# Shaping a nanobody against a ricin B lectin domain

The target is a ricin B lectin domain-containing protein from the fungus Sistotremastrum, and the binder is a 113-residue nanobody.

Target sequence: MDAFQVQLLLHMFFDVQSIKGLQLRTPAAFGSMSLSDGLYYVQNRGSLGRLSTNGVLNDPLICGKHGVGNQIWAVTNITGDKYTMNLYDPTRYEVLSNVFATPVPNSEAFVLSSTYTELRLEPKRGVPATYRVAERGSLKYAFSPRIDYQAEMRAAQGDERDKYLWTFVSYW

Starting nanobody: DVQLVESGGGLVQPGGSLRLSCAASESTFSEYNMAWYRQGPGEQRELVAVIYTDGGTSYADSVKGRFTISRDNAKNMVYLLMSNLRPEDTAVYYCNRDERRPWGQGTQVTVSS

Backbone model:
């Protein structure tokens, strides 16, 4: 049973909010199209890979094949366009609320970290649930050079726009 | 609920071509990204191609340059034109929106070696 089928079954048999650590919020008001709080795969438009981790703190995040590694992220709106992205453990039904997707300052590294991290999600107009994922306070954006390779934080320049775009596919 | 009906599969020789069709019943079809997936015997379902609401497309590396996804929003149709088919393309092909259930029955493509 794939992760989508598991997610659908959970919706059919759960009465909401049985997942440890998940904060469920009312969807944003119509017009701004902010991303609702929830569980997502974070899928690259250029490579079709999904943002993944082996679960080891300070290791690079990988843009990996579907179903490989830990690929489910709890995405929480903090304010405006600022969000946290925490790792979700589907075997324990638990959001790891102290484990974040984290750009490393002054580096191209994008890692799993215990450091509280807010990301800025910049929407792609006219395309549902699709964003550039930005480091706060910099011009660096999450980028996938190719499938099964490290995701990187790069300055968004010129071409290769699809490699900077991430579709947030509901797990839940 | 959205009803998705895949068609156009069949048996072809290596190097051949097929055009798959996906009919969607939903009147707001144009508001969704649409995708083709495939599943070979004993394999997990894999994403093959995506067409976005802005007309952009994405392809798995294994099919780039050989497959073309397209849509006709007026007819609520998504297509997959498959060219230069290989035996490893043998699978049941499904269309879907964001991996939402229920999946259609799919359409079988068999490429004989």

The site on the target spans strand residues Y41, Q43, N44, L48, R50, T167 and V169, and loop residues R45, G46, H66, G67, V127, P128, R146, Y171 and W172. Numbering runs sequentially along each chain, without an antibody scheme. All structures and outcomes here are a model's predictions, plausible but untested by experiment.

## CDR1 and the target's strands

Binder A35 has no steady contact with the target. What does A35Y do?

It is expected to help, and this variant becomes the running best. Y35 hydrogen-bonds to target Q43 and rests against H66, probably bridging a gap that alanine cannot span. The pose also shifts: binder Y52 leaves target V127 for Q43 and T167, binder D54 replaces N33 against target P128, and binder T53 loses a hydrogen bond to the target's backbone.

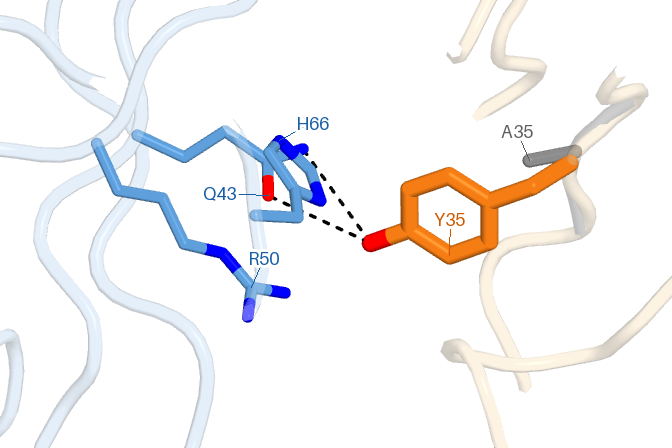
A35Y with target Q43, R50 and H66, showing the old side chain in gray, the new one in orange and target residues in blue. These views use one predicted model apiece and draw its polar contacts as dashes; some don't hold up in repeat predictions, and the text doesn't count them.

Binder Y35 now engages target Q43 and H66. How does Y35Q compare?

The modelled interaction gets weaker, so tyrosine stays. Q35 only grazes target Q43, R50 and H66, and binder Y52 loses its hydrogen bond to target Q43. Glutamine can form hydrogen bonds too, but apparently lacks the reach and flat surface of the ring.

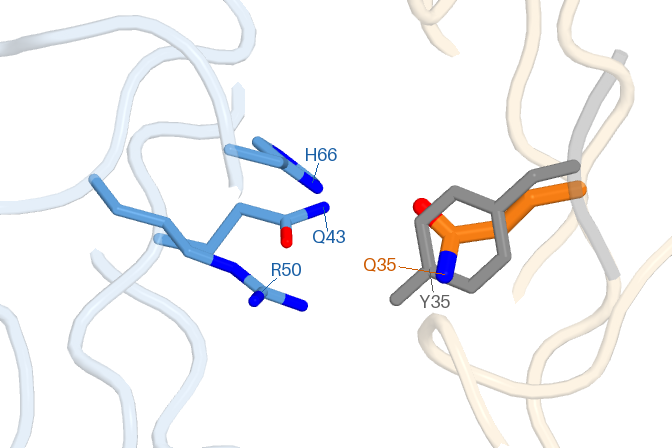
Y35Q with target Q43, R50 and H66.

## CDR2, CDR1 and CDR3 across the site

In CDR2, binder D54 forms a salt bridge with target R45 and lies against P128. What follows from D54P?

This substitution is expected to hurt badly and is dropped. Proline still meets target P128, but the bridge to R45 is gone, and binder S58 slips off target L48. New contacts, including a salt bridge from binder D61 to target K163, do not compensate. The lost charge is a likely cause, though proline may also strain the loop.

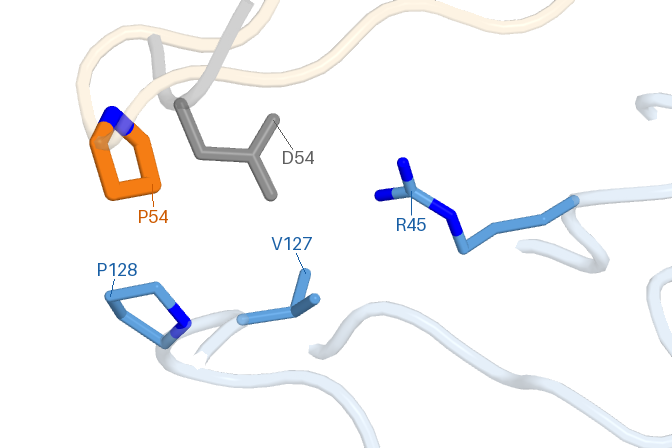
D54P with target R45, V127 and P128.

Binder Y35 contacts target Q43 and H66, while R100 in CDR3 just brushes target W172. What happens with Y35R/R100Y?

The modelled interaction gets much weaker, and the running best stands. The nanobody can no longer be placed reliably. An arginine at position 35 might be repelled by target R50, but the effects of the two substitutions cannot be separated.

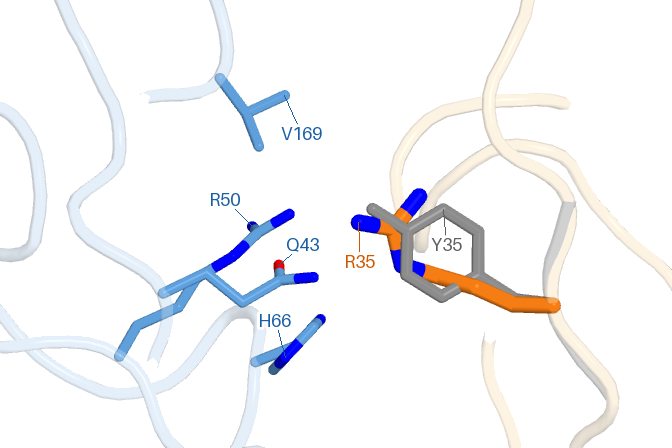
Y35R, overlaid on the earlier pose, with target Q43, R50, H66 and V169.

Binder S58 hydrogen-bonds to the backbone of target R45 and touches L48. What is the effect of S58A?

It is expected to hurt greatly, so serine is kept. The model finds no dependable arrangement for the complex. Alanine is serine without its hydroxyl, which suggests that this hydrogen bond is an important anchor.

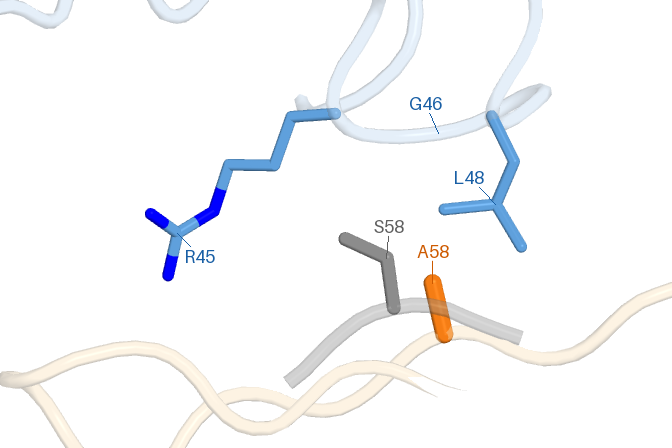
S58A with target R45, G46 and L48.

In the running best, binder E99 leans on target H66. How does E99S fare?

The modelled interaction is essentially unchanged, and the substitution is not carried forward. S99 hydrogen-bonds to target R50, while binder D98 loses the salt bridge it has been making to that arginine. The gain and loss may roughly cancel.

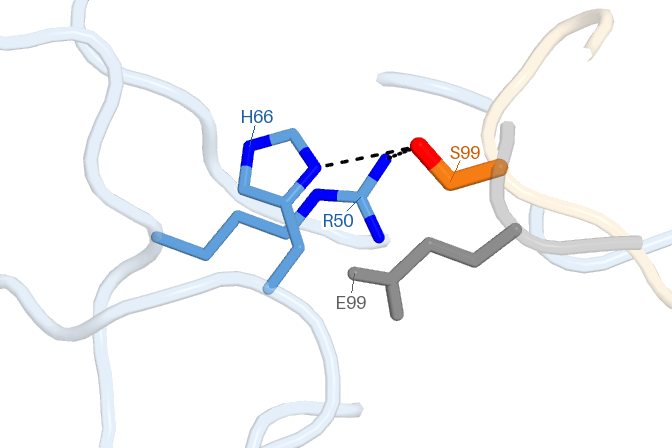
E99S with target R50 and H66.

Binder Y35 meets target Q43 and H66, and binder Y59 lightly touches target G46 and L48. What comes of Y35E/Y59L?

The pair is expected to hurt severely and is discarded. No trustworthy pose emerges. Losing the ring at position 35 plausibly contributes, as with glutamine, although Y59L may carry its own cost.

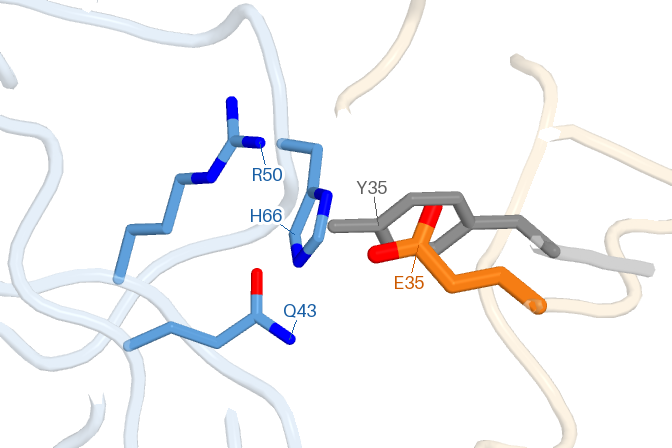
Y35E with target Q43, R50 and H66.

Binder N33 scarcely reaches target V169, while binder D54 pairs with target R45 and contacts P128. What does N33Y/D54F do?

It leaves the modelled interaction far weaker, and neither substitution is kept. The nanobody's placement becomes uncertain. Like proline, phenylalanine removes the charge facing target R45, and two added rings may also crowd the interface.

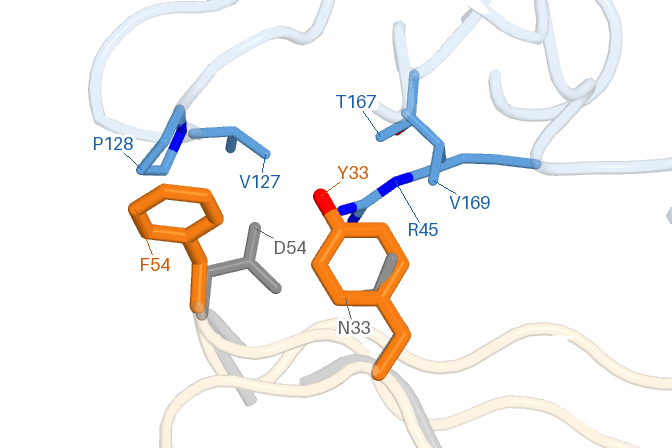
N33Y/D54F, overlaid on the earlier pose, with target R45, V127, P128, T167 and V169.

Binder G56 makes only glancing contact with target R45. How does G56D affect the design?

It is expected to hurt a great deal, so glycine remains. An acid near an arginine could form a salt bridge, yet the model settles on no clear pose, leaving no contacts to explain the result. The loop may need glycine's small size or backbone freedom.

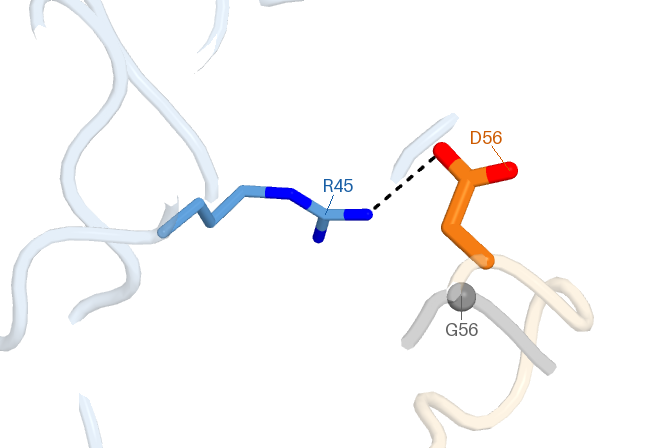
G56D with target R45.

Binder Y52 hydrogen-bonds to target Q43 and lies against R45 and T167, while binder D98 forms a salt bridge with target R50. What happens with Y52Q/D98N?

The modelled interaction weakens sharply, and the running best is unchanged. The predicted arrangement is too uncertain to interpret. The variant gives up both an aromatic ring and a negative charge, and either loss could be responsible.

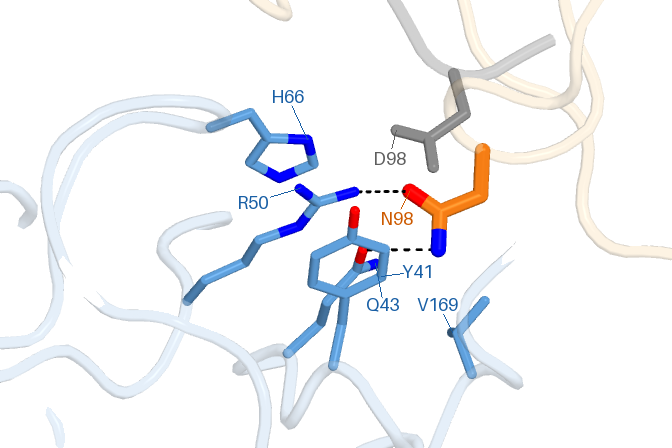
D98N with target Y41, Q43, R50, H66 and V169.

What about Y52L alone, which replaces the binder tyrosine touching target Q43, R45 and T167?

This is expected to hurt heavily and is set aside. The model cannot place the binder with any assurance. Hydrophobicity alone seems insufficient here, since leucine lacks both the hydroxyl and the flat face that tyrosine can lay against an arginine.

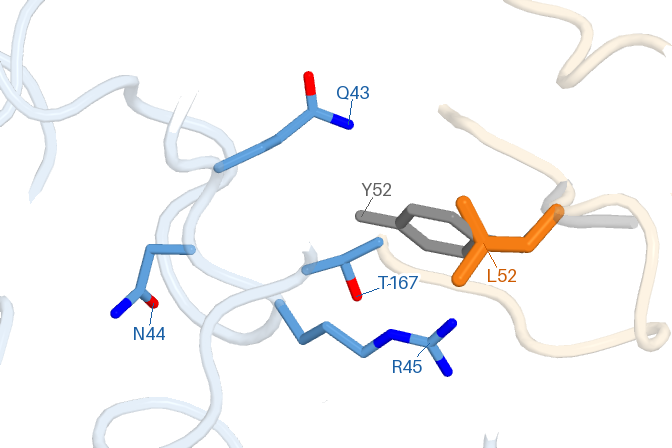
Y52L, overlaid on the earlier pose, with target Q43, N44, R45 and T167.

Y52L/D98N replaces that same tyrosine together with the binder aspartate paired with target R50. How does the combination compare with the running best?

The modelled interaction is again much weaker, and the variant is dropped. Its pose is unresolved. Y52L alone is enough for a large loss, so this shows only that D98N does not rescue it.

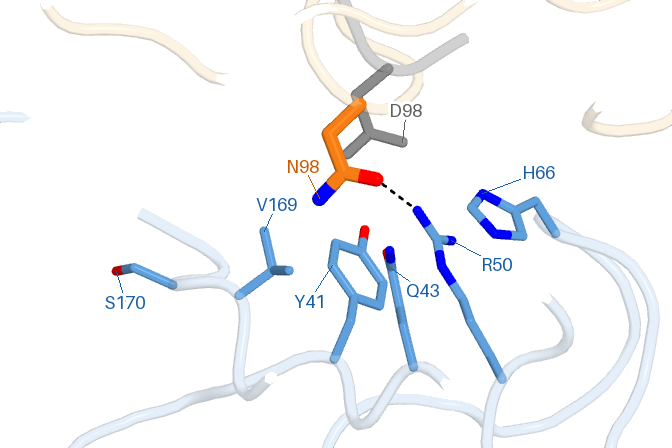
D98N with target Y41, Q43, R50, H66, V169 and S170.

## CDR3, CDR2 and the target's C-terminal end

Binder R97 has no lasting target contact, and binder R100 only skims target W172. What does R97F/R100K do?

It is expected to help greatly, and this variant becomes the running best. K100 hydrogen-bonds to the backbone of target Y171. Binder E99 leaves target H66 and takes over from binder D98 in the salt bridge with target R50.

F97 makes no steady target contact, so any contribution is probably indirect, perhaps through the shape of CDR3 or reduced positive charge near a basic site. Neither substitution can take the credit alone.

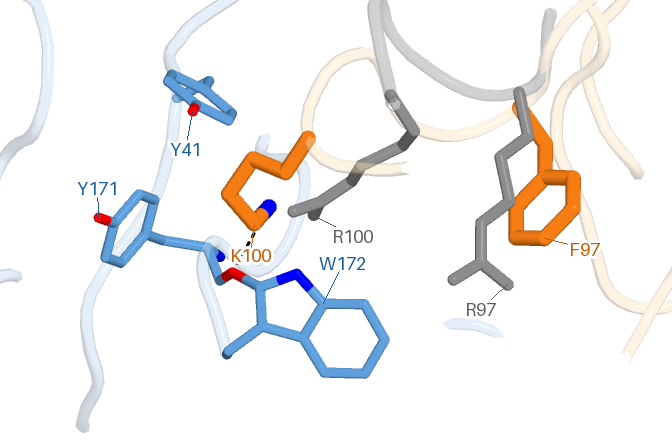
R97F/R100K with target Y41, Y171 and W172.

Binder Y52 now rests on target R45 and T167, and binder K100 bonds to the backbone of target Y171. What follows from Y52I/K100R?

The modelled interaction gets far weaker, so Y52 and K100 both stay. No reliable complex is predicted. The result fits the earlier losses on replacing Y52, but it does not reveal what restoring arginine at position 100 does by itself.

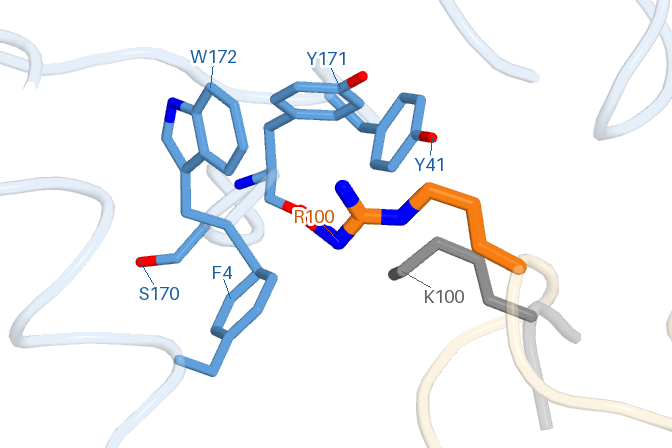
K100R with target F4, Y41, S170, Y171 and W172.

Binder D98 no longer holds a steady contact with the target. How does D98T fare?

It is expected to hurt, and aspartate is retained. T98 has no steady partner on the target either, so the contacts do not explain the loss. Aspartate may support the shape of CDR3 or supply useful negative charge near target R50.

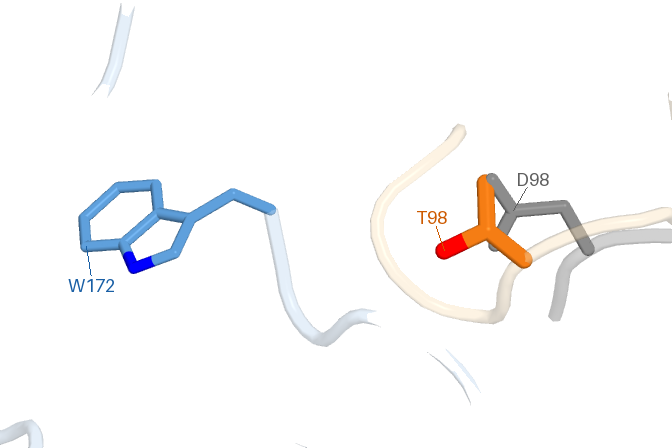
D98T with target W172.

## The whole interface

The best design overall carries A35Y/R97F/R100K. Its modelled interaction is far stronger than that of the starting nanobody, and its interface is predicted with moderate confidence.

Final nanobody: DVQLVESGGGLVQPGGSLRLSCAASESTFSEYNMYWYRQGPGEQRELVAVIYTDGGTSYADSVKGRFTISRDNAKNMVYLLMSNLRPEDTAVYYCNFDEKRPWGQGTQVTVSS

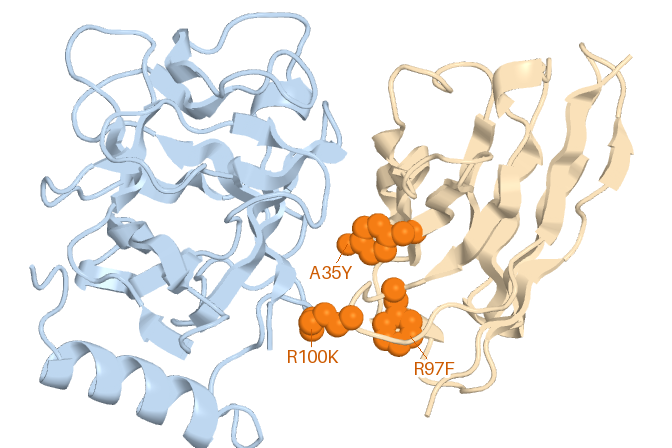
The final complex, with the target in pale blue, the binder in pale orange and the side chains introduced by A35Y/R97F/R100K as orange spheres.

The predictions favor tyrosine at two binder positions: 35, against target Q43 and H66, and 52, against target R45 and T167. They also favor an acid at binder position 54 to pair with target R45, and a small hydroxyl side chain at 58 to bond with that arginine's backbone. From the framework, L47 covers target L48 and H66, and K64 bonds to the backbone of target G46, though neither binder position is varied here.

In CDR3, the favored combination is F97 with K100, whose amine reaches the backbone of target Y171. Binder E99 pairs with target R50, although serine does about as well there in an earlier design.

The predictions argue against replacing either key tyrosine, putting proline or phenylalanine in place of binder D54 (the latter seen only alongside N33Y), or removing the hydroxyl of S58. They also favor keeping binder G56 and D98, because a residue with little or no target contact can still be costly to change.